The target is an anti-sigma factor antagonist from Mycobacteriaceae.

Target sequence: MSAPDSITATVTDHDGVAVLSIGGEIDLVTAPALEEAIGAVVAENPTALVIDLSGVEFLGSVGLKILAATYEKLGSSAEFGVVARGPATRRPIHLTGLDKTFPLYPTLDDALTGVRDDRLNR

Starting minibinder: SIEELYERLREEGLDEETIAAYAYVYAEITGLLEEFRELLRESGSELAALLDDEEAFEEAVDRYMRAQ

Co-folded model of the target and the binder:
Amino acid sequence: MSAPDSITATVTDHDGVAVLSIGGEIDLVTAPALEEAIGAVVAENPTALVIDLSGVEFLGSVGLKILAATYEKLGSSAEFGVVARGPATRRPIHLTGLDKTFPLYPTLDDALTGVRDDRLNR
Amino acid sequence: SIEELYERLREEGLDEETIAAYAYVYAEITGLLEEFRELLRESGSELAALLDDEEAFEEAVDRYMRAQ
Repeated sequence: MSAPDSITATVTDHDGVAVLSIGGEIDLVTAPALEEAIGAVVAENPTALVIDLSGVEFLGSVGLKILAATYEKLGSSAEFGVVARGPATRRPIHLTGLDKTFPLYPTLDDALTGVRDDRLNR
Repeated sequence: SIEELYERLREEGLDEETIAAYAYVYAEITGLLEEFRELLRESGSELAALLDDEEAFEEAVDRYMRAQ
């Protein structure tokens, strides 16, 4: 890979929580790969989904829109959380106000705790 | 509202073009895109000149966001 035109996407299960871990840059070129990865996970009808952006180096406009659309698509069928801490991810989510739409966590452990607590309150 | 977002982002010290980039994303997510386009046309921003070329507009938005 001589150019940053791909992302990494890895799905893991953490006691019934689907975790999609993304690395690289999310932009117009890589957005289809992100949508495909999300679609595959959502098709399994998880009760909780965490998208872990800890490995993301740039979160572009299309990435923010995809996160919002994923939240809307899941609706009440699944708990949803996003892991983001650094300036490449947390900041654009905060500046656009998306952190008021879905929970944002600084670590995966925090997200797993928060999503499990939300399922218990359903 | 879009105008409230502009005010908040100015208080955070962002320049007007970067603010417009984030406001675009906010407007699309919240269903206020036509209101945003009207505000942008009146602003004289570089992004306003790209409103008729969606691909160029999106690329410019990401350029401003990446510079942050």

Every structure and binding outcome here comes from computation, not from experiment.

## Design 1: Glu28 and Glu58

Computed against the starting binder, Glu28Arg/Glu58Gln is negative for binding. Both glutamates form salt bridges with target Lys65, and Glu58 also hydrogen-bonds to target Ser61. Arg28 instead puts a positive charge beside that lysine, Gln58 rests against target Leu28, and binder Tyr24 loses its hydrogen bond to Lys65. Removing the lysine's acidic partners is the likely cost. The starting binder remains the parent sequence.

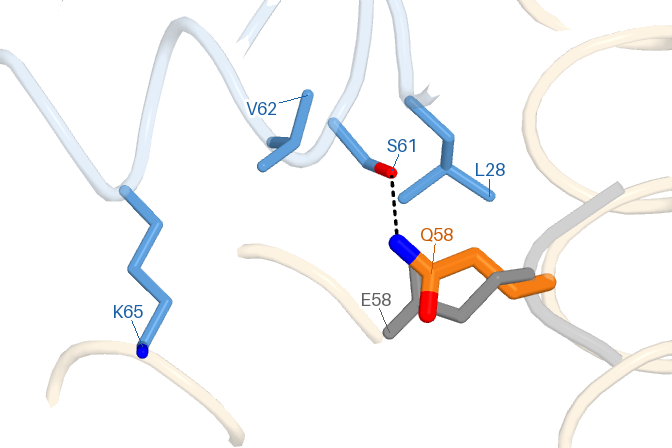
Glu58Gln, with the old side chain in gray, the new one in orange, and target Leu28, Ser61, Val62 and Lys65 in blue. The close-ups each come from a single predicted structure, whose polar contacts are dashed; the discussion ignores those that don't recur across predictions.

## Design 2: Tyr26 and Met65

Tyr26Lys/Met65His seems to diminish predicted affinity. Lys26 gains a hydrogen bond to the backbone of target Thr96, and His65 reaches target Phe58, Ala88 and Pro92. However, Met65's packing against target Gly60 and Ser61 is gone, and binder Tyr22, Tyr24 and Val25 give up contacts too. The new interactions apparently do not make up for the old ones.

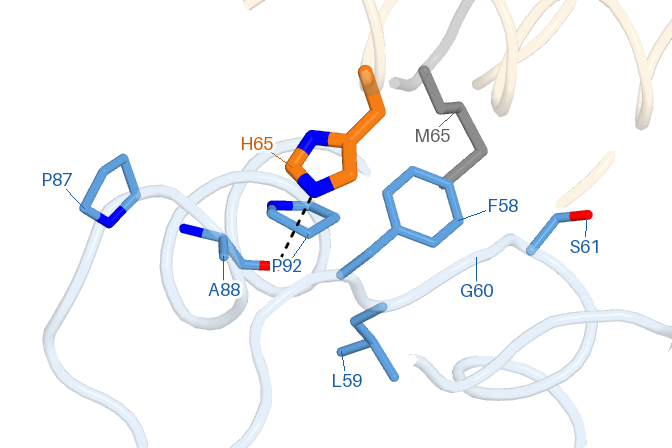
Met65His among target Phe58, Gly60, Ser61, Ala88 and Pro92.

## Design 3: Asp62 and Arg66

With Asp62Val/Arg66Phe, modelled binding goes down sharply. In the parent sequence, Asp62 hydrogen-bonds to the backbone and side chain of target Ser61, while Arg66 pairs with target Glu25 and Asp27. Hydrophobic side chains can do neither job, which may explain the loss, though the mutant's placement is too uncertain to read new contacts.

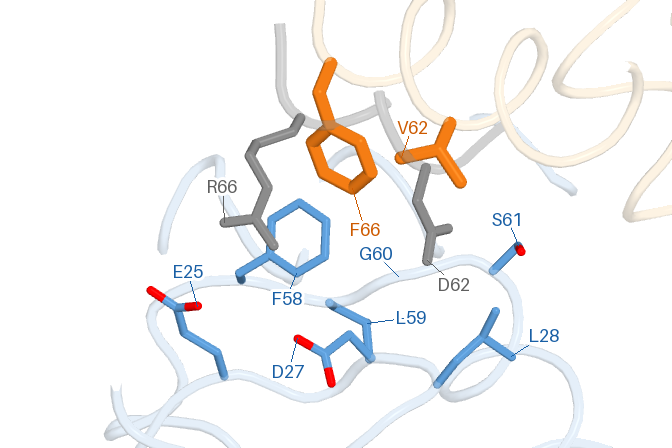
Asp62Val/Arg66Phe near target Glu25, Asp27, Phe58 and Ser61.

## Design 4: Ile2 and Ala23

Next is Ile2Leu/Ala23Leu, and binding holds about steady, per the model. Neither position touches the target consistently, before or after. Elsewhere, binder Glu12 and Asp62 pick up packing against target Leu95 and Gly60, respectively, without evident benefit. The mutations are not kept.

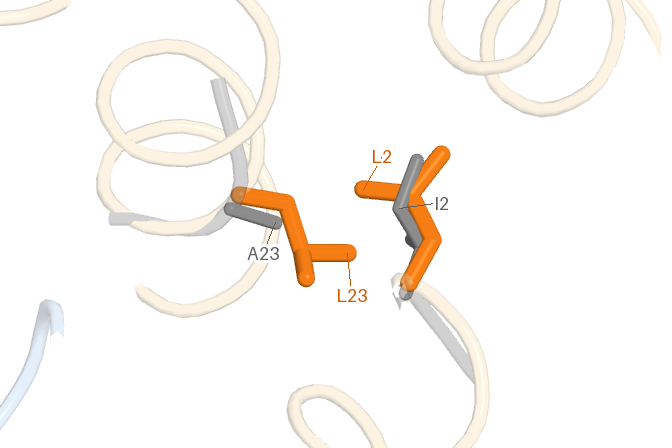
Ile2Leu/Ala23Leu, with no target residue near enough to draw.

## Design 5: Glu12 and Met65

After Glu12Thr/Met65Gln, predicted affinity is much lower. Position 12 only grazes the target with either side chain. Gln65 lies against target Phe58 and Ser61 and bonds to the latter's backbone, but lacks methionine's contact with target Gly60. Binder Glu58 also loses its hydrogen bond to Ser61. As in design 2, a polar residue may suit position 65 poorly, although neither design isolates it.

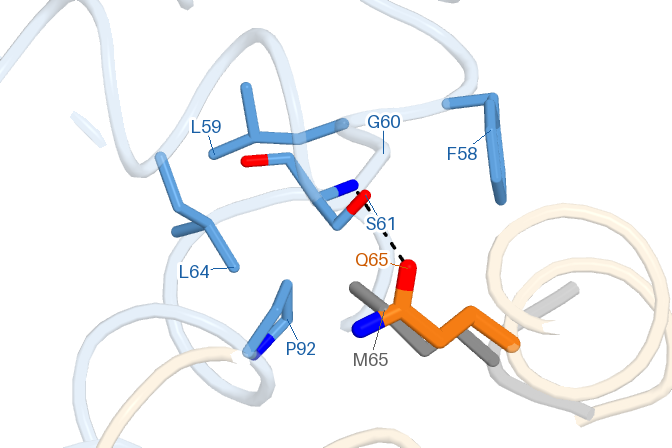
Met65Gln beside target Phe58, Gly60, Ser61 and Leu64.

## Design 6: Tyr24 and Asp62

Once Tyr24Lys/Asp62Thr is in the sequence, affinity is expected to be far lower. A hydrogen-bond partner of target Lys65 becomes a lysine itself, and the carboxylate holding target Ser61 becomes a neutral, branched side chain. Either could hurt, and no reliable bound arrangement emerges to tell them apart.

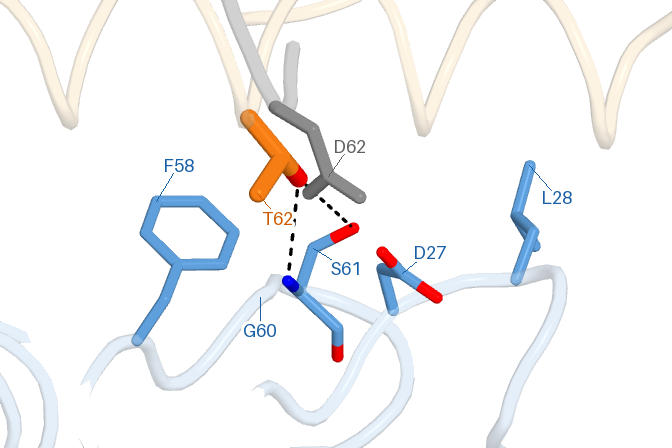
Asp62Thr near target Phe58, Gly60 and Ser61.

## Design 7: Glu28 and Arg66

Computed against the parent sequence, Glu28Asn/Arg66Asp is strongly negative for binding. Asn28 still touches target Lys65 and Asp66 still touches target Phe58, but both positions lose their salt bridges. Asp66 also brings a negative charge toward target Glu25 and Asp27, which probably adds to the penalty.

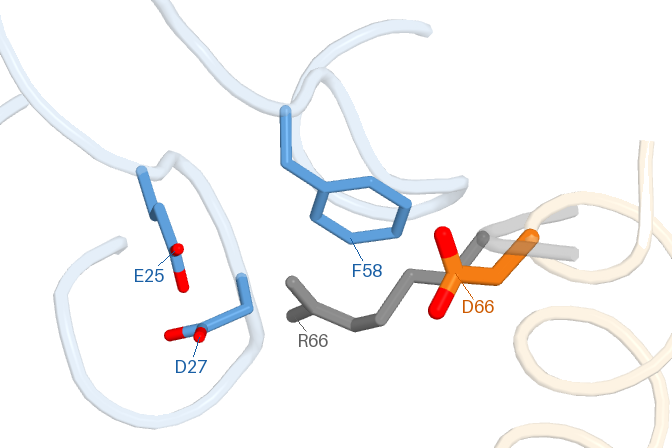
Arg66Asp with target Glu25, Asp27 and Phe58.

## Design 8: Arg66 and Gln68

With Arg66Met/Gln68Glu, predicted binding goes down. Met66 preserves the packing against target Phe58 but cannot pair with the two acids. Glu68 forms a new salt bridge with target Arg91, which glutamine only brushed. An ion pair at the binder's very end seems an inadequate trade for those of Arg66.

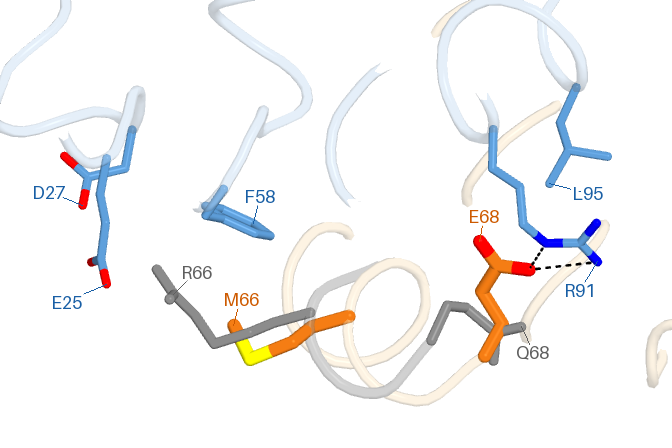
Arg66Met/Gln68Glu with target Glu25, Asp27, Phe58 and Arg91.

## Design 9: Ile29 and Thr30

Next is Ile29Val/Thr30Arg, and binding rises, per the model. The smaller Val29 keeps isoleucine's contacts with target Ala68 and Leu98. Arg30 just reaches target Gly97 and Thr101, whereas threonine had no consistent contact. Binder Asp62 gains packing against target Gly60, and binder Arg8 no longer sits near target Lys100. A better fit with less repulsion is plausible, but neither mutation can be credited alone. This becomes the parent sequence.

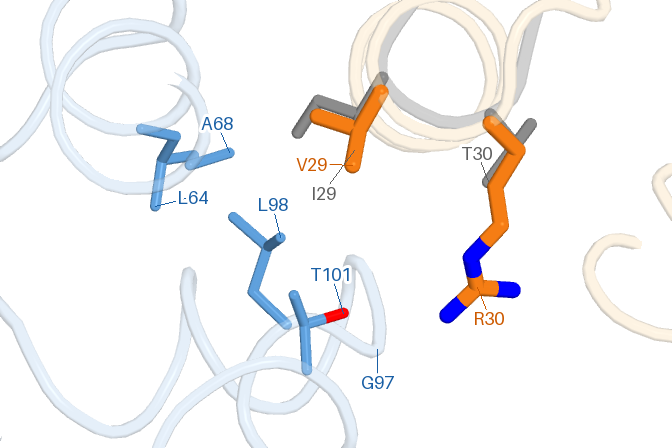
Ile29Val/Thr30Arg near target Ala68, Gly97, Leu98 and Thr101.

## Design 10: Arg30 and Arg66

After Arg30Leu/Arg66Phe, computed affinity is much lower. Leu30 loses arginine's light contacts. Phe66 spreads across target Phe58, Leu59, Gly60 and Pro92, but the salt bridges disappear and binder Met65 loses its packing against the target. The ring seems to compete with methionine for the same surface while leaving the target's acids unpaired.

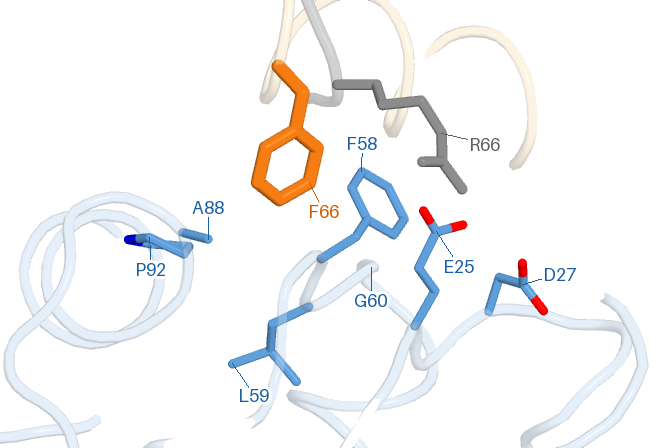
Arg66Phe with target Glu25, Asp27, Phe58, Leu59, Gly60 and Pro92.

## Design 11: Tyr26 and Glu28

Once Tyr26Asn/Glu28Trp is in, affinity is expected to be roughly unchanged. Trp28 lies against target Lys65 without the salt bridge, while Asn26 hydrogen-bonds to the backbone of target Thr96, which tyrosine hardly reached. The two changes may offset each other, or the bridge may be dispensable while binder Glu58 still pairs with the lysine. Neither mutation is carried forward.

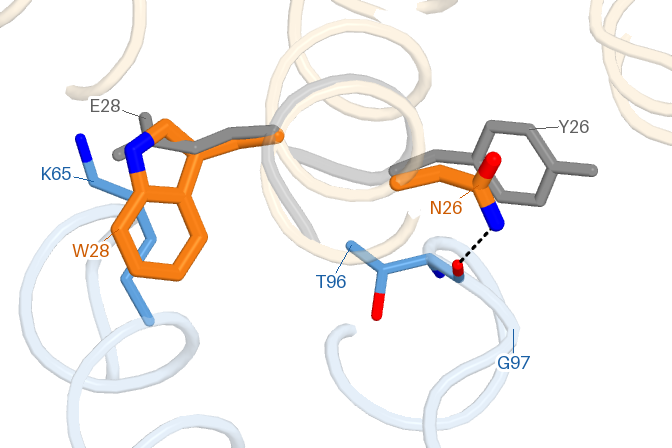
Tyr26Asn/Glu28Trp beside target Lys65, Thr96 and Gly97.

## Design 12: Glu28 and Asp62

Computed against the parent sequence, Glu28Lys/Asp62Ser is strongly negative for binding. Lys28 still contacts target Lys65, now with the same charge, and binder Tyr24 loses its hydrogen bond there. Ser62 merely skims target Phe58 and makes none of aspartate's bonds to target Ser61. Disrupting both polar sites at once probably explains the size of the drop.

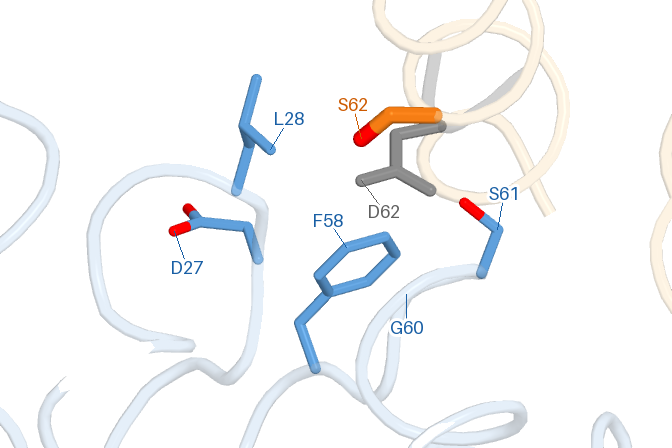
Asp62Ser near target Phe58, Gly60 and Ser61.

## Design 13: Leu5 and Arg66

Leu5Phe/Arg66Phe seems to diminish predicted affinity greatly. Phe5 settles against target Leu95 and Thr96, where leucine made only glancing contact with Leu95. Phe66 keeps target Phe58 but forfeits the salt bridges, and binder Glu58, Asp62 and Met65 all shed contacts. Extra hydrophobic packing again appears unable to replace Arg66.

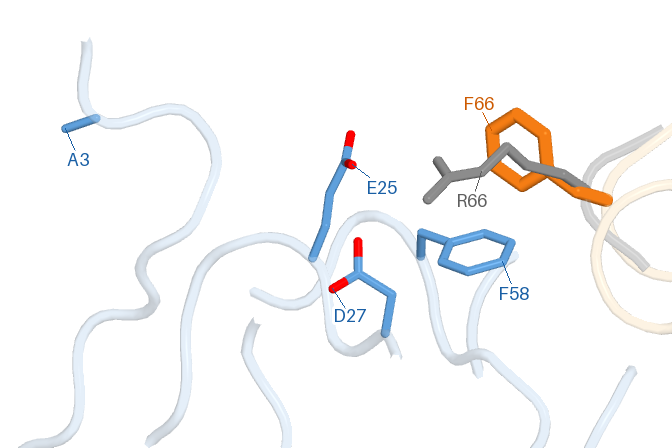
Arg66Phe with target Ala3, Glu25, Asp27 and Phe58.

## Design 14: Tyr26 and Met65

With Tyr26Glu/Met65Gly, modelled binding goes down steeply. Glu26 makes fuller contact with target Thr96 than tyrosine does, but Gly65 has no side chain to cover target Phe58, Gly60 and Ser61. That lost packing is a likely cause, and glycine may also destabilize the helix carrying binder Asp62 and Arg66.

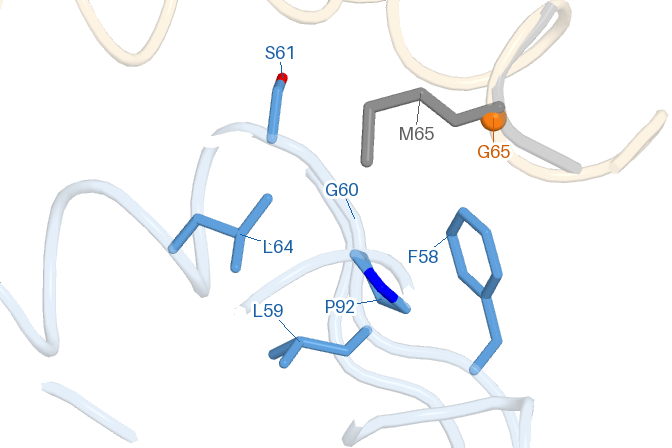
Met65Gly beside target Phe58, Gly60, Ser61 and Leu64.

## Design 15: Glu59 and Tyr64

Next is Glu59Ile/Tyr64Leu, and binding rises, per the model. Position 59 only brushes target Leu28 before and after, and position 64 has no lasting target contact with either residue. A hydrogen bond appears elsewhere, between binder Glu12 and target His94, but the mutated residues' own contacts do not explain the gain. Both mutations join the parent sequence.

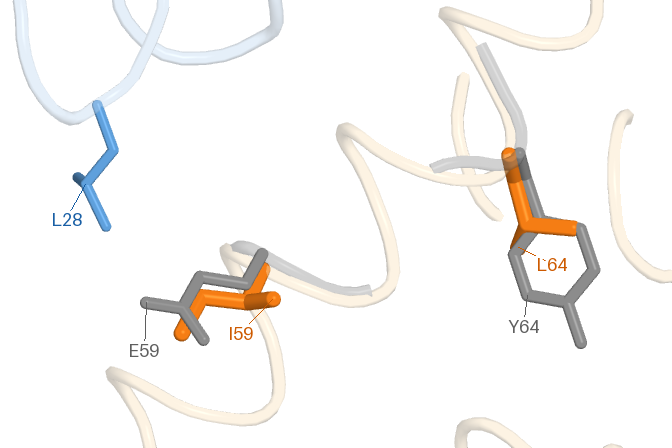
Glu59Ile/Tyr64Leu with target Leu28.

## Design 16: Val29 and Asp62

After Val29Phe/Asp62Thr, predicted affinity is lower. Phe29 touches target Ala68 and Leu98 just as valine does, so its bulk finds no new partner. Thr62 trades the hydrogen bond to the backbone of target Ser61 for packing against target Phe58, and binder Arg8 is again close to target Lys100. The lost bond and renewed repulsion may both contribute, and the parent sequence stays as it is.

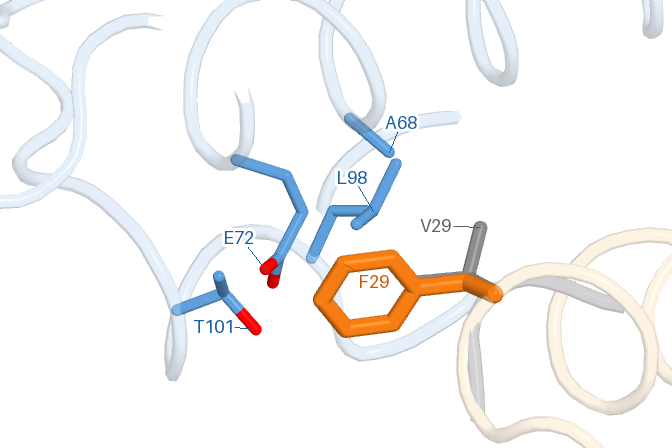
Val29Phe near target Ala68, Glu72, Leu98 and Thr101.

## What the predictions favor

The best binder overall is design 15, carrying Ile29Val/Thr30Arg/Glu59Ile/Tyr64Leu. Its predicted binding is far better than the starting binder's, and its interface is modelled with confidence.

Final sequence: SIEELYERLREEGLDEETIAAYAYVYAEVRGLLEEFRELLRESGSELAALLDDEEAFEIAVDRLMRAQ

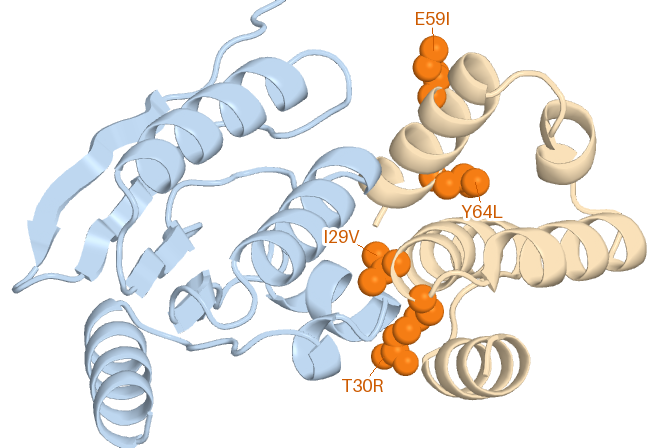
The whole final complex, with the target in pale blue, the binder in pale orange and the side chains changed from the start as orange spheres.

Because mutations come in pairs throughout, preferences at single positions are inferences. The clearest concern three neighbors on one binder helix. The predictions favor arginine at 66 to pair with target Glu25 and Asp27, aspartate at 62 to hydrogen-bond with the backbone of target Ser61, and a flexible, nonpolar methionine at 65 over target Phe58, Gly60 and Ser61. Every design replacing any of them fares worse.

Around target Lys65, the favored arrangement is acidic binder residues at 28 and 58 plus a hydrogen bond from Tyr24, although Trp28 is tolerated alongside Asn26. The best design also keeps a hydrophobic face, most of it never varied here: binder Leu9, Leu14 and Tyr22 cover target Leu95, binder Val25 meets target Leu64 and Thr96, and a modest valine at 29 suffices for target Ala68 and Leu98. Binder Arg8 and Glu12 add hydrogen bonds to target His94.

The predictions argue against positive charge facing target Lys65, polar residues or glycine at binder position 65, and trading Arg66's salt bridges for packing. The predicted gains come from conservative or peripheral mutations that leave these anchors in place.